An antibody Fv against a DUF4251 domain-containing protein

The target is a DUF4251 domain-containing protein from Bacteroidota.

Target sequence: MKKLFFLCLLTASIFNCRAQIVHSAEHIILPLPKGAQKLTAQQVNTLTSLTNSQAISKFKLAPPYNFRFDNIVINIYNIGRNEASNNLTRKKASRDEGFSFLKRRGNNSYHSVIKDIYNKRALIVNYTYGGHVYCFVDIQNSDKTFTLPLKLSYPEADSVKAAGLLDDILNNAQFTQ

Starting Fv, with each chain numbered sequentially: VH: QVQLQQSRAELARPGASVKMSCKASGYNFTTGMLQWVKQRPGQALEWIGYIYILLDVTKNNQKFKDKATLTADKSSSTAYMQLSSLTSDDSAVYYCARRYYYDEYWGQGTTLTVSS VL: DIVLTQSPAILSVTPGDSVSLSCRASQSVGNSLHWYQQRSHESPRLLITYASKRESGIPSRFSGNGSGTDFTLNINSVETEDFGMYFCQQLSQLPFTFGGGTKLEIK

The two are predicted to dock like this:
Amino acid sequence: MKKLFFLCLLTASIFNCRAQIVHSAEHIILPLPKGAQKLTAQQVNTLTSLTNSQAISKFKLAPPYNFRFDNIVINIYNIGRNEASNNLTRKKASRDEGFSFLKRRGNNSYHSVIKDIYNKRALIVNYTYGGHVYCFVDIQNSDKTFTLPLKLSYPEADSVKAAGLLDDILNNAQFTQ
Amino acid sequence: QVQLQQSRAELARPGASVKMSCKASGYNFTTGMLQWVKQRPGQALEWIGYIYILLDVTKNNQKFKDKATLTADKSSSTAYMQLSSLTSDDSAVYYCARRYYYDEYWGQGTTLTVSS
Amino acid sequence: DIVLTQSPAILSVTPGDSVSLSCRASQSVGNSLHWYQQRSHESPRLLITYASKRESGIPSRFSGNGSGTDFTLNINSVETEDFGMYFCQQLSQLPFTFGGGTKLEIK
Repeated sequence: MKKLFFLCLLTASIFNCRAQIVHSAEHIILPLPKGAQKLTAQQVNTLTSLTNSQAISKFKLAPPYNFRFDNIVINIYNIGRNEASNNLTRKKASRDEGFSFLKRRGNNSYHSVIKDIYNKRALIVNYTYGGHVYCFVDIQNSDKTFTLPLKLSYPEADSVKAAGLLDDILNNAQFTQ
Repeated sequence: QVQLQQSRAELARPGASVKMSCKASGYNFTTGMLQWVKQRPGQALEWIGYIYILLDVTKNNQKFKDKATLTADKSSSTAYMQLSSLTSDDSAVYYCARRYYYDEYWGQGTTLTVSS
Repeated sequence: DIVLTQSPAILSVTPGDSVSLSCRASQSVGNSLHWYQQRSHESPRLLITYASKRESGIPSRFSGNGSGTDFTLNINSVETEDFGMYFCQQLSQLPFTFGGGTKLEIK
């Protein structure tokens, strides 16, 4: 069952209202900018096909929720509830090792960090490959019992716009308990 | 409203270092990118770099990698740029600017004069 | 580095004239090309973002077009407050370079 929330944040910025979709099993409100559009399954398959040249598994086609904001693709995955999903330190170490080949090939774009953001924690991993930026985000509640994985994918030309989107997601995401 | 208040004009000797500030108000300091720009009198703008405060990431123009160091203090909502090993070529106005989606706000600039 | 070449370097006009300022990139920047105005002794002011999107509060006499490598800023019926420097900047690829500028001056 999908439910469309309009979370209107009173801001001085360009984004006055947000449309969001909450998957009932996820227990999170994830605000997206006014211009975000839900993608169809066909659009997801097409975009996944175009970006599957990366080191990430190319056979994972359908995260539950997929949106586009301008040229920025947003993939929202199922919430993680187990210790492996909730251990951000181990996840970071695993990703740092798994992407170490980028530096060996002269690509110095890889960056990873764990940050506390209000009552949330997040692991943020990003790198550039083939003219596109890939940003993997694991947002975790304060109890460390739920972790929401999401991905942003966008052309380098959209990096400044994507930073604003990431800021809004990380600052305004809310876990419902 | 968004405001970026830059530190006062600096006079420095060759070989010294200076540290300029850019104090932000009217928005969440961790949003957007805060960039630094150089402009010598009568000349074009030069991009120095940015700091993405939310993630503690800086990116510098290679031309400035040994010249400019970008930092920020979240508790005071203030960004800093340190210029080292000053020469007369470093005499310029230096701007900080914040970009957030389609919005951009500039500080008033800090003038640096490097003279013997 | 992406080089942005602005032309002409100087454009002398009378108020009421319509003008076009050119910015050419050495390689494609998509639509991530942004235009700034700088009046004497002022900070730069963003006019146009993403090639053609006018900033809030910018008069409709300003417009931008182009994509890829060739971009134009248009000023229809120049007003006395429009004299000054105009810069383009690309935000497609680090470093985020500026053009050399076009000076718009009164004839």

Every complex described here was modeled, and every binding outcome is a prediction drawn from those models, not a measurement.

Trial 1. Serine went in place of heavy-chain Thr31, a CDR-H1 residue that rested against the target's Asp167. The variant came out far behind the starting design in the prediction. The model could no longer place the antibody reliably, a surprisingly large effect for one lost methyl group and one the contacts did not explain.

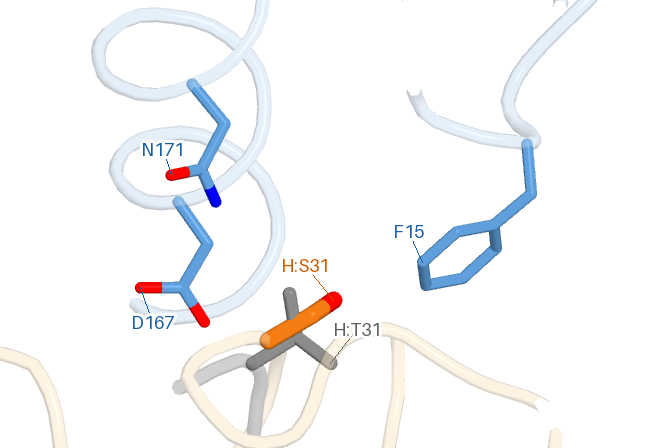
Serine in place of heavy-chain Thr31 near target Asp167 and Asn171, with the old side chain gray, the new one orange and target residues blue. The close-ups each come from a single predicted structure, whose polar contacts are dashed; the text goes by what most predictions agree on, which may be fewer bonds.

Trial 2. Serine in place of heavy-chain Thr31 was now joined by valine in place of heavy-chain Met33 and tryptophan in place of light-chain Phe96. Thr31 had touched the target's Asp167, Met33 its Val160 and Ala163, and Phe96 its Val160. The calculation favored this combination, which became the best design so far. Ser31 and Trp96 kept their predecessors' contacts, while Val33 only grazed its partners and heavy-chain Leu54 left target Leu170. A larger ring may have complemented a shorter side chain around Val160, but neither mutation was tested alone. Serine at 31 was evidently tolerable in this company.

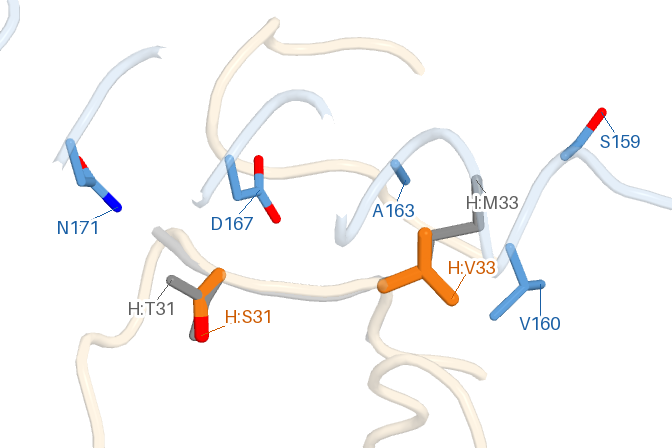
Valine in place of heavy-chain Met33 and serine in place of Thr31, with target Val160, Ala163 and Asp167.

Trial 3. Asparagine went in place of heavy-chain Gly32, whose backbone hydrogen-bonded to target Asp167. In the light chain, glutamate replaced Tyr50, which lay against target Lys161, and tyrosine replaced Leu91, which brushed Ala157 and Val160. The calculation disfavored the set. Asn32 kept the backbone bond and Tyr91 only skimmed Ala157, while heavy-chain Leu54 lost target Ile117 and Asp167. Glu50, instead of pairing with the lysine, sat near the target's Asp70. That repulsion plausibly contributed, though it was not isolated.

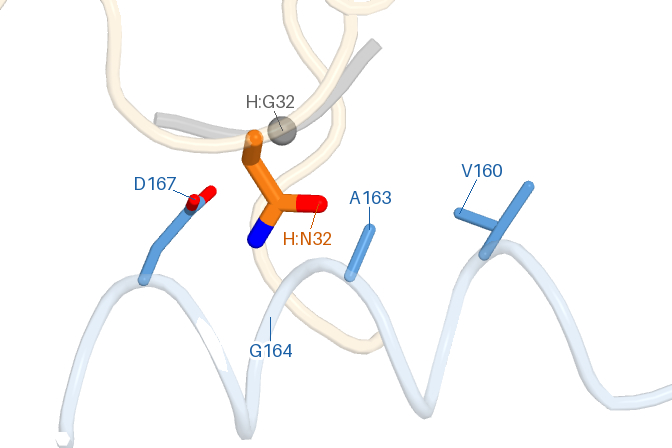
Asparagine in place of heavy-chain Gly32, with target Ala163, Gly164 and Asp167.

Trial 4. The mutations were isoleucine in place of heavy-chain Tyr52, methionine in place of heavy-chain Tyr101 and arginine in place of the lightly engaged light-chain Leu91. Tyr52, in CDR-H2, had packed against and hydrogen-bonded to target Ala163 and Asp167. Tyr101, in CDR-H3, had nestled among Phe69, Lys161, Gly164, Leu165 and Asp168, bonding to the Asp168 side chain and the backbone of Gly164 and Leu165. This design fell far behind in the prediction, and no dependable binding mode emerged. Removing both tyrosines probably cost too much ring surface and hydrogen bonding, although the arginine may also have mattered.

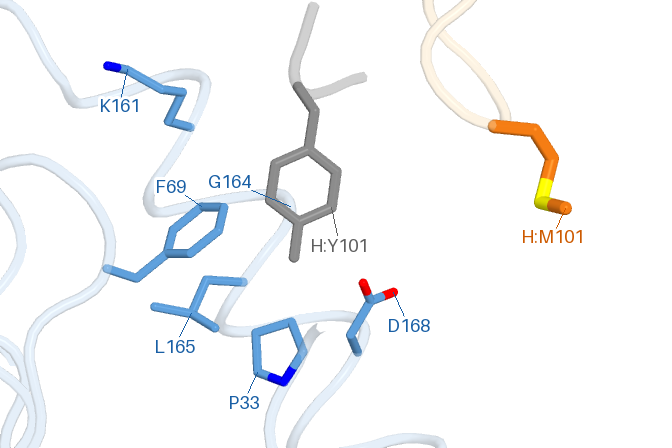
Methionine in place of heavy-chain Tyr101, laid onto the earlier design's pose beside target Phe69, Gly164, Leu165 and Asp168.

Trial 5. Glutamate went in place of heavy-chain Thr30, histidine in place of heavy-chain Arg99 and aspartate in place of light-chain Ser92. Thr30 had just reached target Asp167, Arg99 had leaned on Val160, and Ser92 had grazed Glu156 and Ala157. The result was strongly disfavored by the calculation. The docking was too uncertain to read, but both new carboxylates were introduced beside acidic target residues, making repulsion a reasonable suspect.

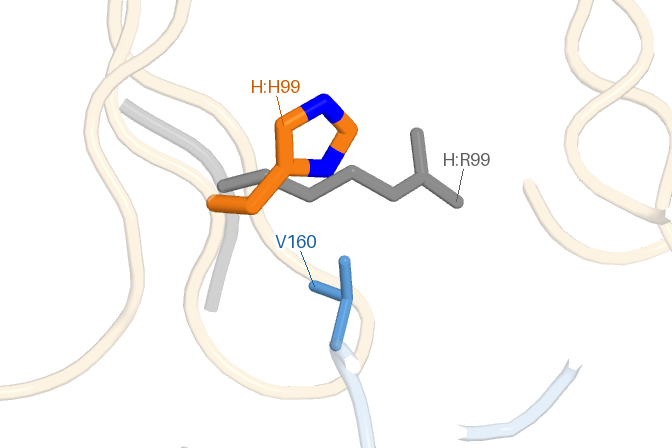
Histidine in place of heavy-chain Arg99, beside target Val160.

Trial 6. In the heavy chain, asparagine replaced Ser31, next to target Asp167, and phenylalanine replaced Tyr102, which lay on Lys161. Alanine went in place of light-chain Ser32, which faintly touched Ala157. The variant came out behind in the prediction. Asn31 added a hydrogen bond to target Asn171, Phe102 stayed on Lys161, and Ala32 made no lasting contact. Elsewhere, heavy-chain Asn28 lost its hydrogen bond to target Tyr118, Leu54 its packing on Ile117, and Asp56 its salt bridge with Lys115. Those losses may have outweighed the new bond.

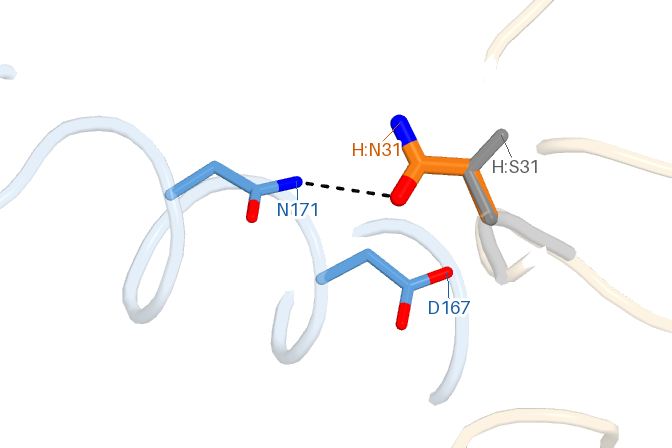
Asparagine in place of heavy-chain Ser31, with target Asp167 and Asn171.

Trial 7. Asparagine went in place of heavy-chain Tyr100, aspartate in place of heavy-chain Tyr102 and methionine in place of light-chain Trp96. Tyr100 had covered target Gly164 and hydrogen-bonded to Asp168, while the other rings had rested on Lys161 and Val160, respectively. The prediction put this variant far behind, with no trustworthy arrangement of the complex. Stripping so much aromatic surface from the target's helix was the likely cause, though the blame could not be divided.

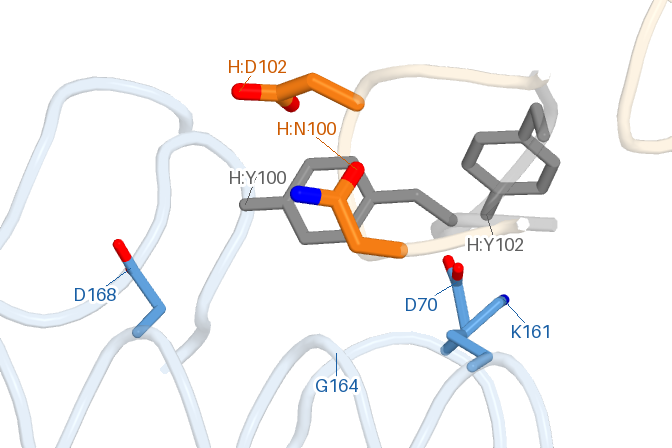
Asparagine in place of heavy-chain Tyr100 and aspartate in place of Tyr102, with target Asp70, Lys161, Gly164 and Asp168.

Trial 8. The only mutation was asparagine in place of heavy-chain Tyr52, the ring that packed and hydrogen-bonded at target Ala163 and Asp167. It was disfavored by the calculation. Asn52 scarcely reached Ala163, and heavy-chain Leu54 slipped off target Ile117. In this setting, apparently, nothing made up for the tyrosine's contacts.

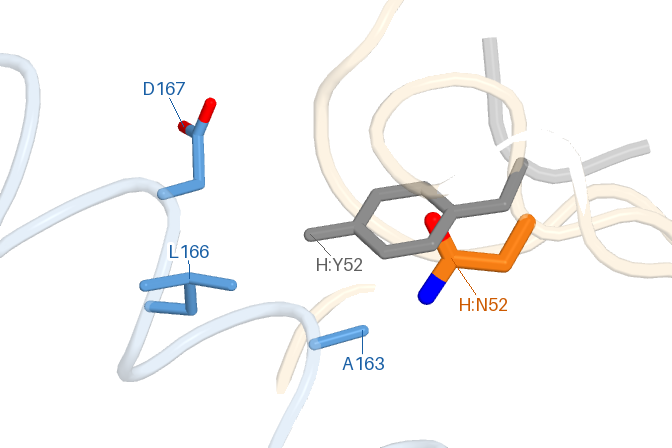
Asparagine in place of heavy-chain Tyr52, with target Ala163, Leu166 and Asp167.

Trial 9. Leucine went in place of heavy-chain Tyr101, which lay between target Phe69 and the helix, hydrogen-bonding to Gly164, Leu165 and Asp168. This single mutation came out far behind in the prediction and left the antibody without a credible placement. Leucine is hydrophobic but has neither a flat ring nor a hydroxyl, suggesting that this site needed more than a greasy side chain.

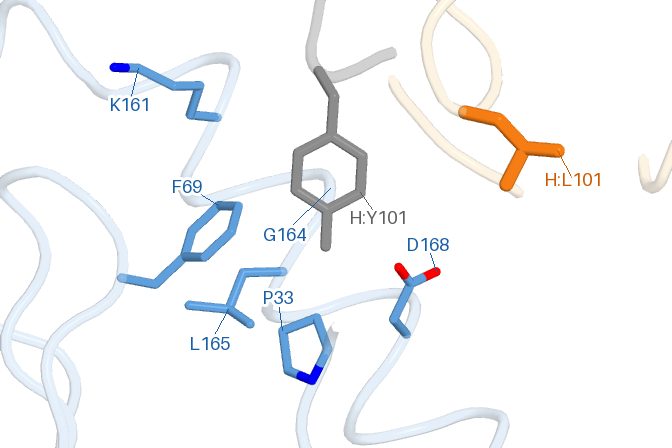
Leucine in place of heavy-chain Tyr101, laid onto the earlier design's pose beside target Phe69, Gly164, Leu165 and Asp168.

Trial 10. The heavy chain received serine in place of Gly32, phenylalanine in place of Tyr101 and arginine in place of Tyr102. Gly32 had bonded through its backbone to target Asp167, Tyr101 had packed and bonded between Phe69 and the helix, and Tyr102 had rested on Lys161. The calculation disfavored the variant, and the antibody shifted on the target. Phe101 kept most of the packing and reached target Pro33, but made no hydrogen bonds. Arg102 formed a salt bridge with Asp70 at the price of approaching the like-charged Lys161. Ser32 and heavy-chain Tyr52 let go of Asp167, while heavy-chain Tyr100 gained a bond to it. The ring at 101 may have preserved a recognizable complex where leucine had not, with the missing hydroxyl one possible cost among several.

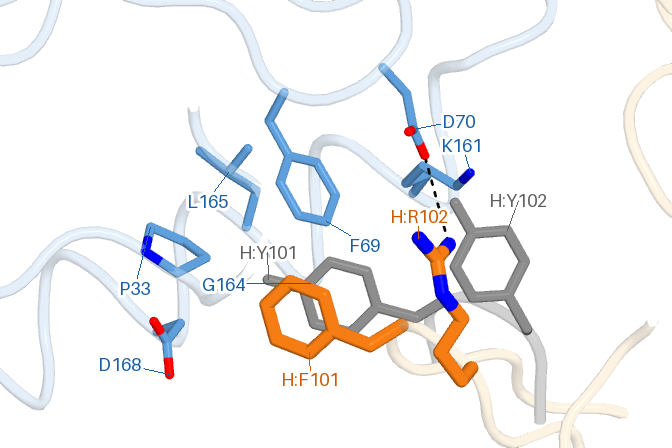
Phenylalanine in place of heavy-chain Tyr101 and arginine in place of Tyr102, with target Phe69, Asp70, Lys161 and Asp168.

Trial 11. Glutamate went in place of heavy-chain Tyr100, which sat over target Gly164 and hydrogen-bonded to Asp168. The calculation strongly disfavored it and gave no reliable complex. A glycine leaves a flat patch of helix that suits a ring, and the mutation presumably both uncovered that patch and set a negative charge against Asp168.

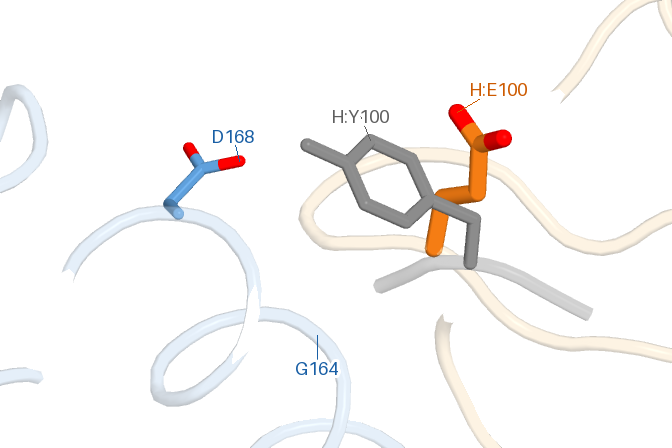
Glutamate in place of heavy-chain Tyr100, with target Gly164 and Asp168.

Trial 12. Leucine went in place of heavy-chain Arg99, the CDR-H3 residue leaning on target Val160. The variant came out ahead in the prediction and became the best design so far. Leu99 kept the Val160 contact and heavy-chain Tyr52 gained one with target Leu166, although heavy-chain Ser31 left Asp167 and Leu54 left Ile117. Arginine had made no salt bridge to the target, so leucine probably supplied the same nonpolar contact without bringing a charge into a hydrophobic patch.

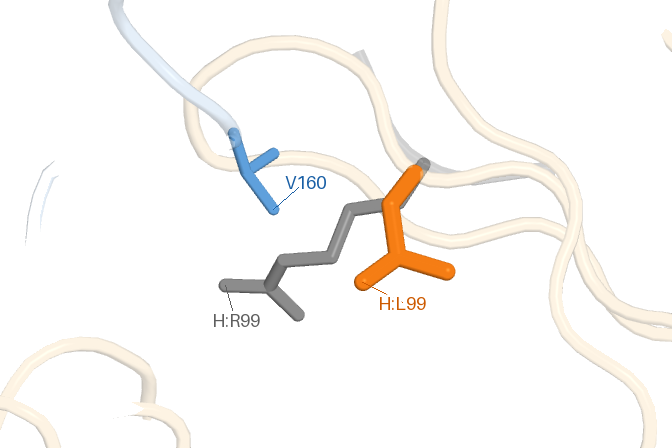
Leucine in place of heavy-chain Arg99, beside target Val160.

Trial 13. Asparagine was again put in place of heavy-chain Tyr52, which now touched target Leu166 as well as packing and bonding at Ala163 and Asp167. The calculation favored the mutation, making this the best design so far. Asn52 still only brushed Ala163, and heavy-chain Gly32 lost its bond to Asp167. However, heavy-chain Thr30 gained hydrogen bonds to target Tyr118 and Asp167, and the backbone of heavy-chain Leu54 bonded to Lys115. The smaller side chain may have let these loops settle differently. Only Leu99 distinguished this variant from that of trial 8, so the mutation's predicted value depended on its background.

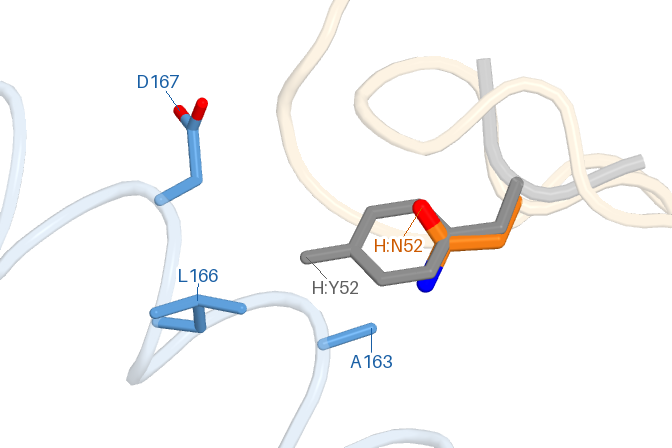
Asparagine in place of heavy-chain Tyr52 in the Leu99 design, with target Ala163, Leu166 and Asp167.

Trial 14. Serine went in place of heavy-chain Asn52, phenylalanine in place of heavy-chain Leu55 and leucine in place of light-chain Ser92. Leu55 had packed against target Ile124, while Asn52 had skimmed Ala163 and Ser92 had skimmed Glu156 and Ala157. The design came out far behind in the prediction. Ser52 and Leu92 stayed marginal, but Phe55 added target Cys135, Ala162, Ala163 and Leu166 to its neighbors. Other heavy-chain contacts appeared too, although Leu54 lost target Leu170. The contacts did not account for the decline, and a busier interface was no guarantee of a better prediction.

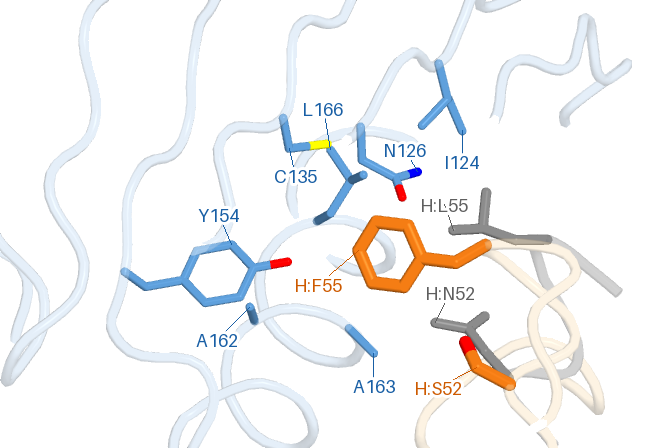
Phenylalanine in place of heavy-chain Leu55 and serine in place of Asn52, with target Ile124, Cys135, Ala163 and Leu166.

The best design overall was that of trial 13, which carried heavy-chain Ser31, Val33, Asn52 and Leu99 together with light-chain Trp96. It came out far ahead of the starting Fv in the prediction, with a confidently modeled interface.

Final sequence: VH: QVQLQQSRAELARPGASVKMSCKASGYNFTSGVLQWVKQRPGQALEWIGYINILLDVTKNNQKFKDKATLTADKSSSTAYMQLSSLTSDDSAVYYCARLYYYDEYWGQGTTLTVSS VL: DIVLTQSPAILSVTPGDSVSLSCRASQSVGNSLHWYQQRSHESPRLLITYASKRESGIPSRFSGNGSGTDFTLNINSVETEDFGMYFCQQLSQLPWTFGGGTKLEIK

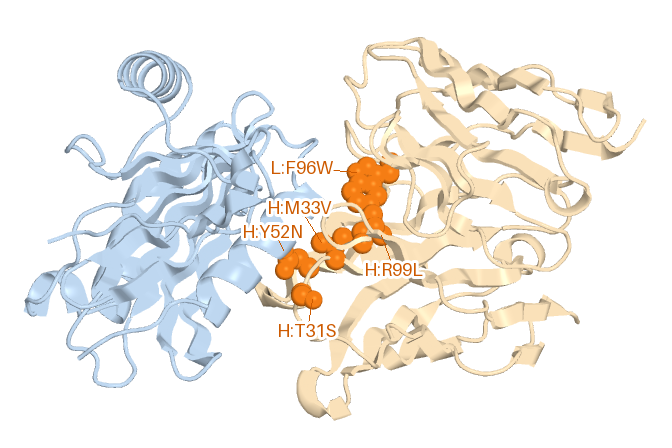
The whole final complex, with the target pale blue, the binder pale orange and the side chains that differ from the start as orange spheres.

The predictions favor a binder that covers the target's helix from Val160 to Leu170 with aromatic and nonpolar side chains. Heavy-chain Tyr100 and Tyr101 appear central, laying their rings around target Gly164 and hydrogen-bonding to Asp168. Target Val160 suits hydrophobic partners such as heavy-chain Leu99 and light-chain Trp96, while Lys161 is met by the rings of heavy-chain Tyr102 and light-chain Tyr50. Toward the neighboring strands, the favored design uses heavy-chain Thr30 to hydrogen-bond with target Tyr118 and Asp167, Leu54 to cover Leu166 and Leu170, and Leu55 and Val57 to meet Ile124 and His111. Asparagine at heavy-chain 52 is favored only once Leu99 is present. The predictions argue against giving up the rings at heavy-chain 100 and 101, against placing acids near target Asp168 and probably Asp70, Glu156 and Asp167, and against judging a mutation by its new contacts alone.